# Mutating a minibinder against a type II secretion system chaperone protein

The target is a type II secretion system chaperone protein.

Target sequence: MTQIYDASPKELAAMAQRYLRDGILSRATYCYERLMYLGCLRRTGYLRLALVYTKQGKDNAAERVLNRYRAIYKY

Starting binder: MSKEEKIKKLLGKIVKILNKTPNNNIIKELIIEALKSSGRLKIKPKEPISKKEVIELVIELVYALKNMSKKAKKKLIKLKKKFIKVVYK

Predicted structure:
């Protein structure tokens, strides 16, 4: 927890991807949500966060993140 | 086979998987959004994702669909191996 709190956005993004790959979904969620709070969540990060929520069975959260993504990246 | 032809064949296999997936599946929606973000469609995205990153993300999303059938899982393992060979030379 302390290590995640002190992690830079670049470190958080790498940790999130590693946790998602390893199936440690709660930690992946924390990292992606922290990045979003900091304003540092990249375009692919929104899609990966929606995936993490879907894997957790949190379909409402996944839909909310996807809707936010679509509002930001209208094309 | 050229790198471009390998990528085209891979995308064709992914499209076949998507056609067999219900439209209300949120992972299918995520795959479609990832493909739109690559600039491969006619619309130029505001913040484009590189071809490599799109393929990686799409493969991750297709793995999430693997619980659909044992046959689909076997195809996904083969697809991942081909993706690694095409992208990570």
């Amino acid at each position: 927890m302390t290590q995640i709190y002190d992690a830079s956005p670049k470190e958080l993004a790498a940790m999130a991807q590693r946790y998602l790959r390893d199936g440690i979904l709660s930690r992946a969620t924390y990292c992606y949500e922290r990045l979003m709070y900091l304003g540092c969540l990249r375009r692919t990060g929104y899609l990966r966060l929606a995936l993490v929520y879907t894997k957790q069975g949190k379909d409402n959260a996944a839909e909310r993140v996807l809707n936010r993504y679509r509002a930001i990246y209208k094309y | 086979m050229s790198k471009e032809e390998k990528i085209k064949k891979l995308l064709g296999k992914i499209v076949k998987i998507l056609n067999k997936t219900p439209n209300n599946n949120i992972i299918k929606e995520l795959i479609i959004e990832a493909l739109k973000s690559s600039g491969r469609l006619k619309i130029k995205p505001k913040e484009p994702i590189s071809k490599k990153e799109v393929i990686e993300l799409v493969i991750e999303l297709v793995y999430a669909l693997k619980n659909m059938s044992k046959k689909a899982k076997k195809k996904l393992i083969k697809l991942k191996k081909k993706f690694i060979k095409v992208v990570y030379k």

All structures and binding effects described here are computed predictions, not laboratory measurements.

## Round 1: S37N and E53L

Q: Do S37N and E53L improve, impair or maintain binding?

A: They are predicted to impair it. In the starting binder, S37 on helix 2 rests against target R43, while E53 on helix 3 hydrogen-bonds to target T44 and forms a salt bridge with target R48. Leucine can make neither polar interaction, which may matter, but the variant cannot be placed reliably. The starting design remains the running best.

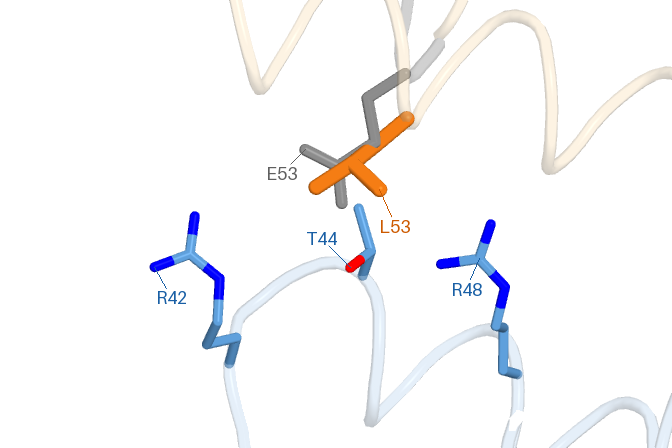
E53L on the earlier pose, with the old side chain gray, the new one orange and target R42, T44 and R48 blue. Each close-up shows one of several predicted models, with close polar atoms joined by dashes; the discussion ignores those that don't recur across predictions.

## Round 2: I26E and E60I

Q: Does the I26E, E60I variant show enhanced affinity over the running best?

A: No, predicted affinity is diminished. Binder I26 on helix 2 nestles among target T54, A62 and L66, and binder E60 on helix 3 pairs with target R48. No dependable pose emerges, but putting charge into a largely nonpolar patch and removing a salt bridge could both be costly.

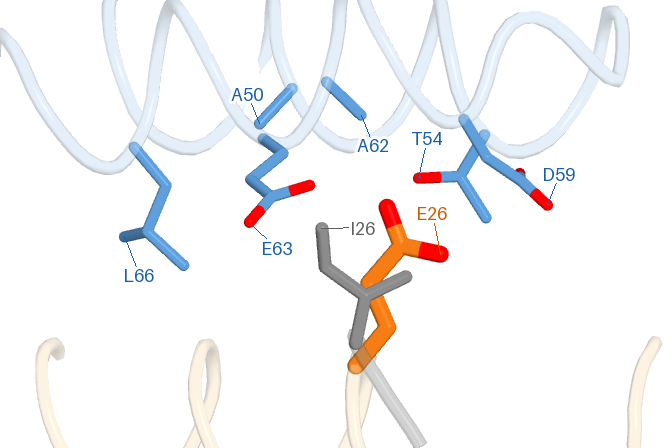
I26E overlaid on the earlier pose, near target T54, A62 and L66.

## Round 3: E29S and E53H

Q: What would you expect E29S and E53H to do to binding strength, if anything?

A: Weaken it, according to the prediction. Binder E29 on helix 2 leans on target L66 and forms a salt bridge with target R70. The new contacts are uncertain, but serine has less reach, and a mostly neutral histidine is probably a poor substitute for the acid facing target R48.

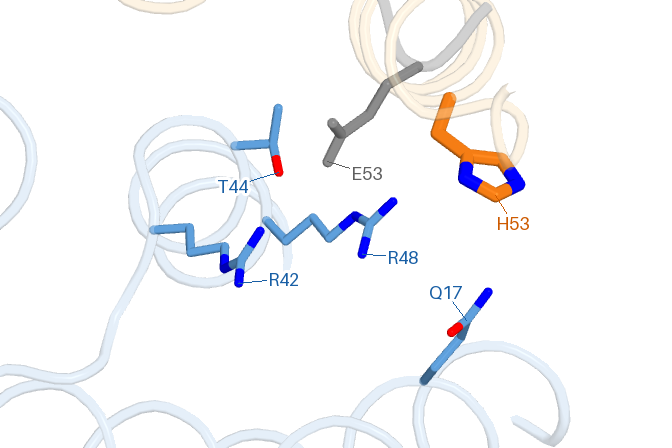
E53H with target Q17, R42, T44 and R48.

## Round 4: L57A and E60Q

Q: Would the binder bind better or worse after L57A and E60Q?

A: Worse, the prediction suggests. Binder L57 on helix 3 lies against target T44, L47 and R48. Alanine would probably leave a gap there, while glutamine at 60 removes a charge partner for target R48. Without a trustworthy pose, both explanations are tentative.

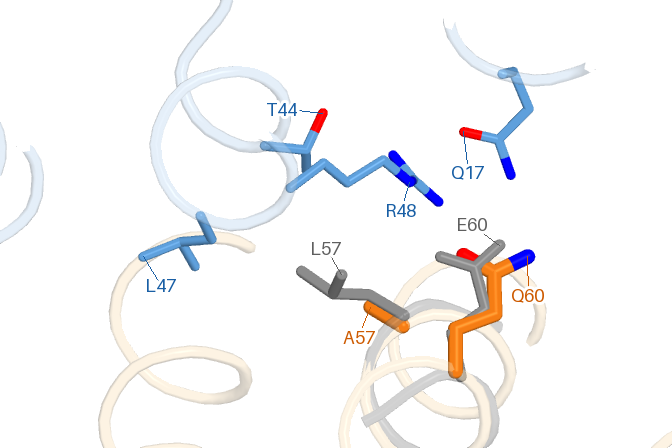
L57A and E60Q on the earlier pose, beside target Q17, T44, L47 and R48.

## Round 5: E29Q and K46R

Q: Would E29Q and K46R hurt how this binder sticks to the target?

A: No, they are actually predicted to help. Binder Q29 still touches target L66 and replaces the salt bridge to target R70 with a hydrogen bond. In the binder's loop, K46 only grazes target R43 and I72, whereas R46 makes backbone-mediated hydrogen bonds with target R43, I72 and Y75 and rests on target Y73. Either mutation could be responsible, and both enter the running best.

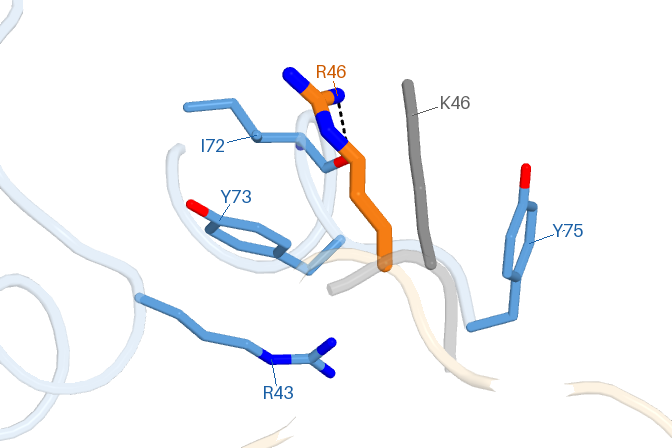
K46R with target R43, I72, Y73 and Y75.

## Round 6: Q29M and L30M

Q: Are Q29M and L30M likely to improve, impair or maintain binding?

A: They are expected to impair it. Binder L30 on helix 2 sits in a hydrophobic patch formed by target L47, A50, L51 and L66. The variant's placement is unclear, but flexible methionine may fit less snugly there, and at 29 it gives up the amide that bonds to target R70.

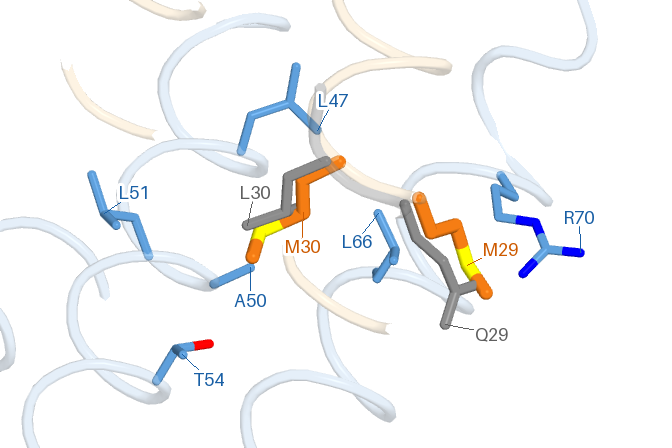
L30M and Q29M with target L47, A50, L51, L66 and R70.

## Round 7: L30F and A64L

Q: Do L30F and A64L enhance affinity over the running best?

A: No, computed affinity is greatly diminished. Binder L30 is already well surrounded, while A64 on helix 3 just brushes target L51 and K55. Both replacements add bulk and might hold the helices off the target, though there is no reliable pose to confirm it.

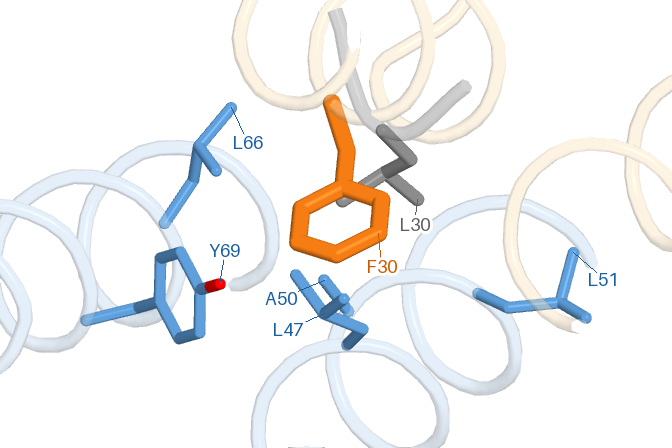
L30F on the earlier pose, among target L47, A50, L51, L66 and Y69.

## Round 8: K44H and E47L

Q: What, if anything, should K44H and E47L do to binding strength?

A: Probably nothing, as predicted binding is about the same. In the binder's loop, K44 skims target Y75, and E47 hydrogen-bonds to target Y73 and the backbone of target R43. Neither replacement holds a lasting contact, and binder R46 loses several of its own, so these loop interactions seem dispensable. The mutations are not kept.

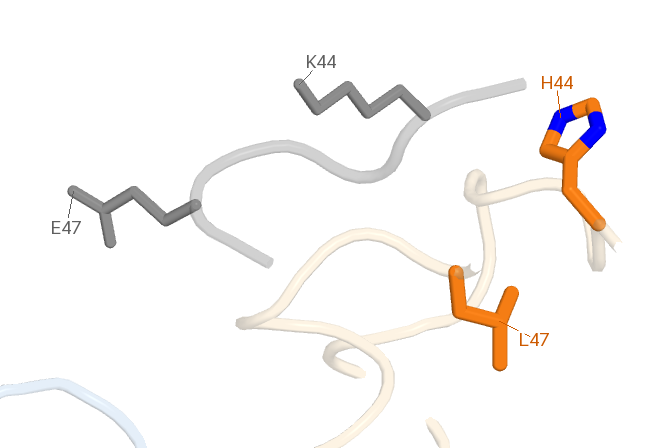
E47L and K44H, with the old binder laid onto the new pose.

## Round 9: I27Q and A34M

Q: Is binding better or worse after I27Q and A34M?

A: Worse, as modelled. On binder helix 2, I27 presses against target T54, which glutamine hardly reaches. Methionine at 34, like alanine, only grazes target L47. Binder E60 gains a salt bridge to target K55, but binder Q29 and L57 lose their respective contacts with target L66 and L47. Looser nonpolar packing may explain the decline.

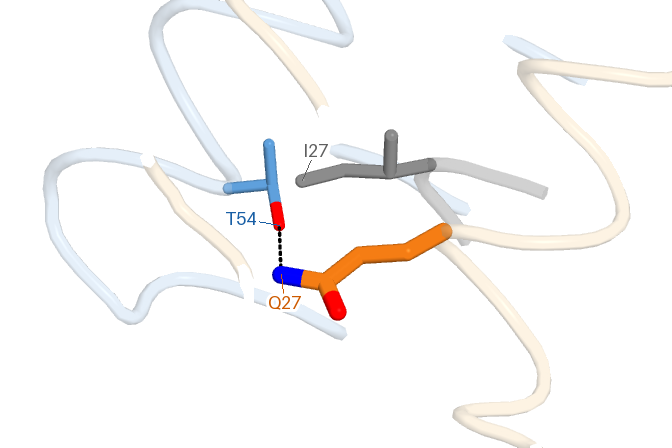
I27Q beside target T54.

## Round 10: K44R and P45F

Q: Would K44R and P45F hurt the binder's hold on the target?

A: Yes, they are predicted to hurt badly. Both original loop residues lightly touch target Y75, and binder P45 also brushes target R43. Such faint contacts do not explain the drop, and the new pose is unresolved. Proline's rigid ring may help shape the loop.

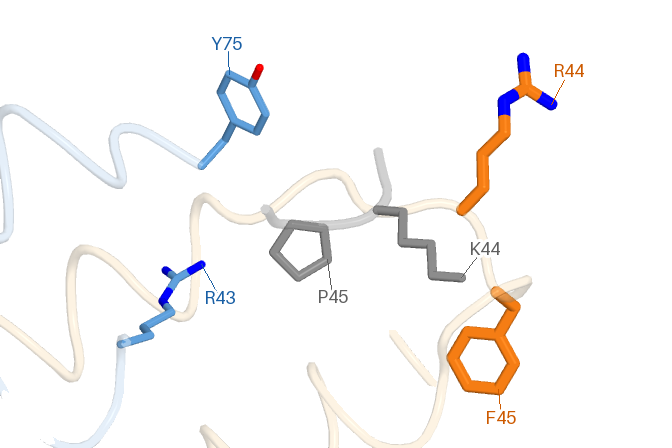
P45F and K44R on the earlier pose, near target R43 and Y75.

## Round 11: I17M and T21V

Q: Should I17M and T21V improve, impair or maintain binding?

A: They are predicted to maintain it. Binder positions 17, on helix 1, and 21, in the following loop, make no persistent target contact before or after. Some contacts shift elsewhere, including loss of the salt bridge between binder E60 and target R48, with little net effect. The running best is unchanged.

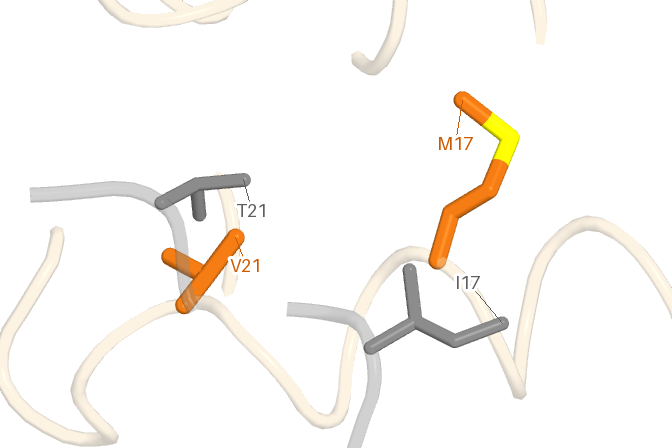
I17M and T21V on the binder.

## Round 12: E33W and E60V

Q: Does the E33W, E60V variant have higher affinity than the running best?

A: No, its predicted affinity is far lower. Binder E33 on helix 2 lies against target Y69 and pairs with target R70, while binder E60 faces target R48. The variant finds no convincing pose. Removing both acids probably leaves those arginines without partners, and tryptophan may also be too large.

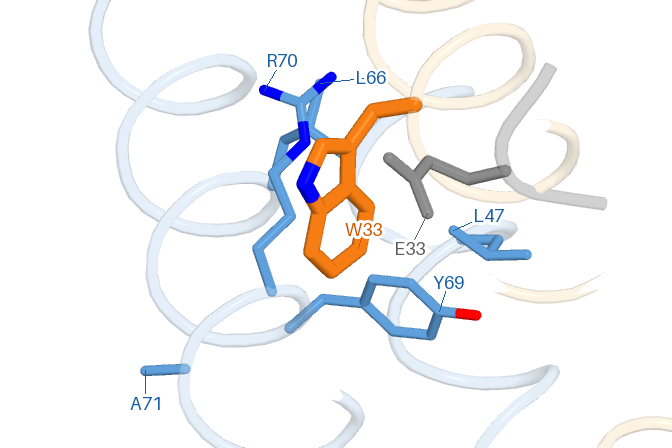
E33W on the earlier pose, near target L47, L66, Y69 and R70.

## Round 13: V54F and K89E

Q: What effect, if any, would you expect from V54F and K89E?

A: Stronger binding is predicted. Neither binder position 54 on helix 3 nor 89 at the C-terminus steadily contacts the target, before or after. Elsewhere, binder I27 gains contact with target L51, while binder R46 lets go of target I72 and Y73. The contacts offer no clear cause, though altered internal packing or overall charge could contribute. Both mutations are carried forward.

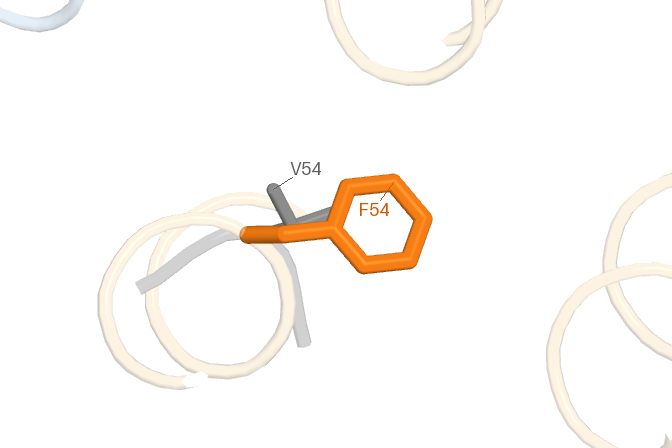
V54F on the binder.

## Round 14: E33Y and L57S

Q: Would E33Y and L57S make the binder bind better or worse?

A: Far worse, by prediction. In the running best, E33 touches target L47 and Y69 and pairs with target R70, while binder L57 covers target T44 and R48. The new arrangement is uncertain, but tyrosine cannot supply the charge, and small, polar serine probably cannot replace leucine's packing.

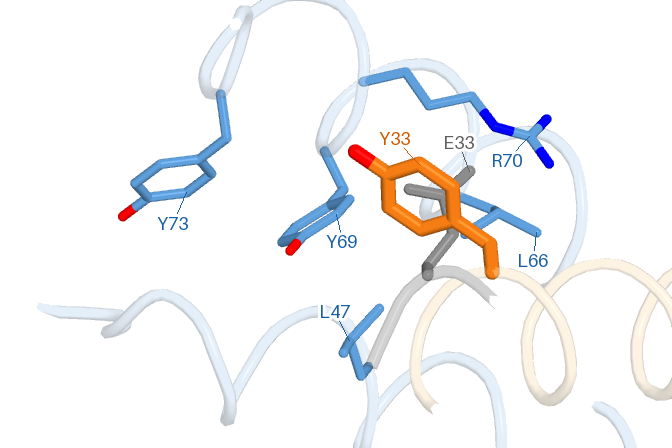
E33Y on the earlier pose, beside target L47, L66, Y69, R70 and Y73.

## Round 15: P48E and E53D

Q: Would P48E and E53D hurt how well the binder sticks?

A: Yes, they are expected to hurt. Binder loop residue P48 has no regular partner, whereas E48 makes a backbone hydrogen bond to target R42. Binder E53 now simply rests on target T44, whereas D53 hydrogen-bonds to it and forms a salt bridge with target R48. Losses elsewhere, including binder I27 against target L51 and binder I43 against target Y75, may outweigh these gains, as might a floppier loop.

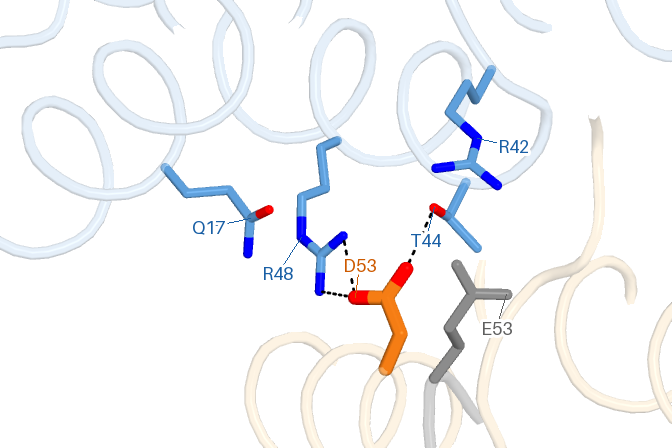
E53D with target Q17, R42, T44 and R48.

## Round 16: I26N and L61W

Q: Is affinity enhanced over the running best with I26N and L61W?

A: No, modelled affinity falls sharply. Binder I26 now sits against target D59, A62 and E63, and binder L61 on helix 3 meets target L51. The variant cannot be positioned with confidence, but asparagine may sacrifice nonpolar contact while tryptophan crowds the interface.

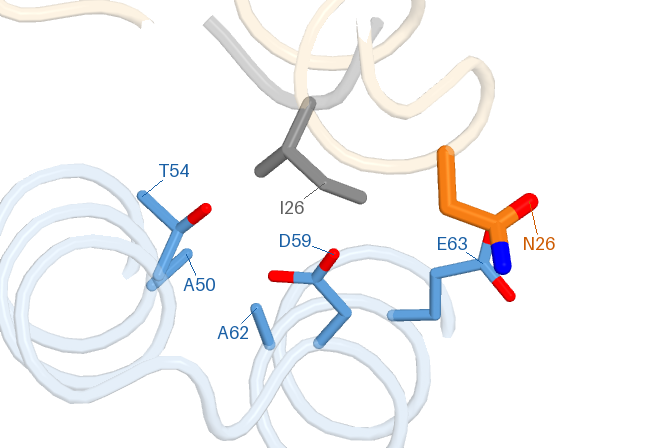
I26N on the earlier pose, near target T54, D59, A62 and E63.

## Round 17: R46K and K70E

Q: Do R46K and K70E improve, impair or maintain binding?

A: They are predicted to improve it. Binder R46 has no stable target contact by this point, and the restored lysine only brushes target Y75. Binder position 70 on helix 4 makes no lasting contact as either residue. The contacts do not explain the gain, though a less positive binder may suit this arginine-rich site. Both mutations are kept.

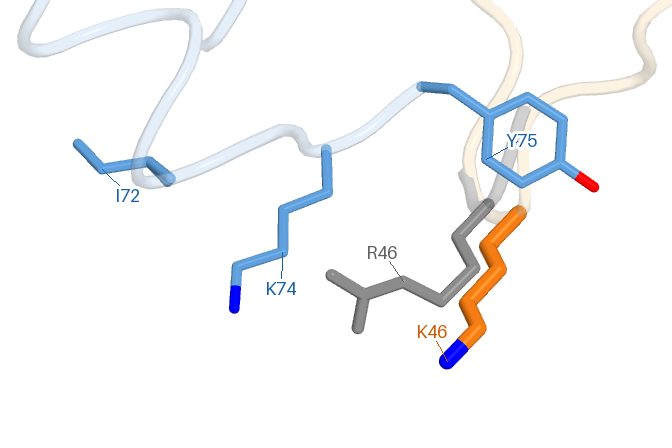
R46K with target I72, K74 and Y75.

## The overall best: E29Q, V54F, K70E and K89E

Round 17 gives the best design, predicted to bind far better than the start. It carries E29Q, V54F, K70E and K89E, with position 46 back to lysine.

Final binder: MSKEEKIKKLLGKIVKILNKTPNNNIIKQLIIEALKSSGRLKIKPKEPISKKEFIELVIELVYALKNMSEKAKKKLIKLKKKFIKVVYE

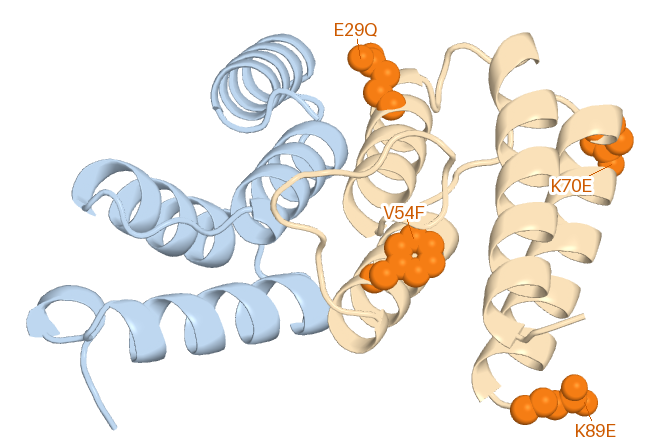
The final complex, with the target pale blue, the binder pale orange and side chains that differ from the start as orange spheres.

## What this target wants from a binder

The predictions favor an aliphatic center on binder helices 2 and 3. Binder L30 fills the patch of target L47, A50, L51 and L66, supported by binder I26, I27, L57 and L61.

Around that center, they favor polar partners for the target's arginines. Binder E33 and Q29 engage target R70, binder E60 pairs with target R48, and binder S37 hydrogen-bonds to target R43 and Y69. Glutamate also appears preferable at binder position 53, beside target T44. Away from the interface, swapping lysine for glutamate twice accompanies a predicted gain.

Because the mutations come in pairs, each single-position preference is an inference. Taken together, the predictions favor keeping the binder's loop prolines and interface glutamates, avoiding small or polar replacements for its central leucines and isoleucines, and keeping bulky aromatics out of binder positions 30, 33 and 61.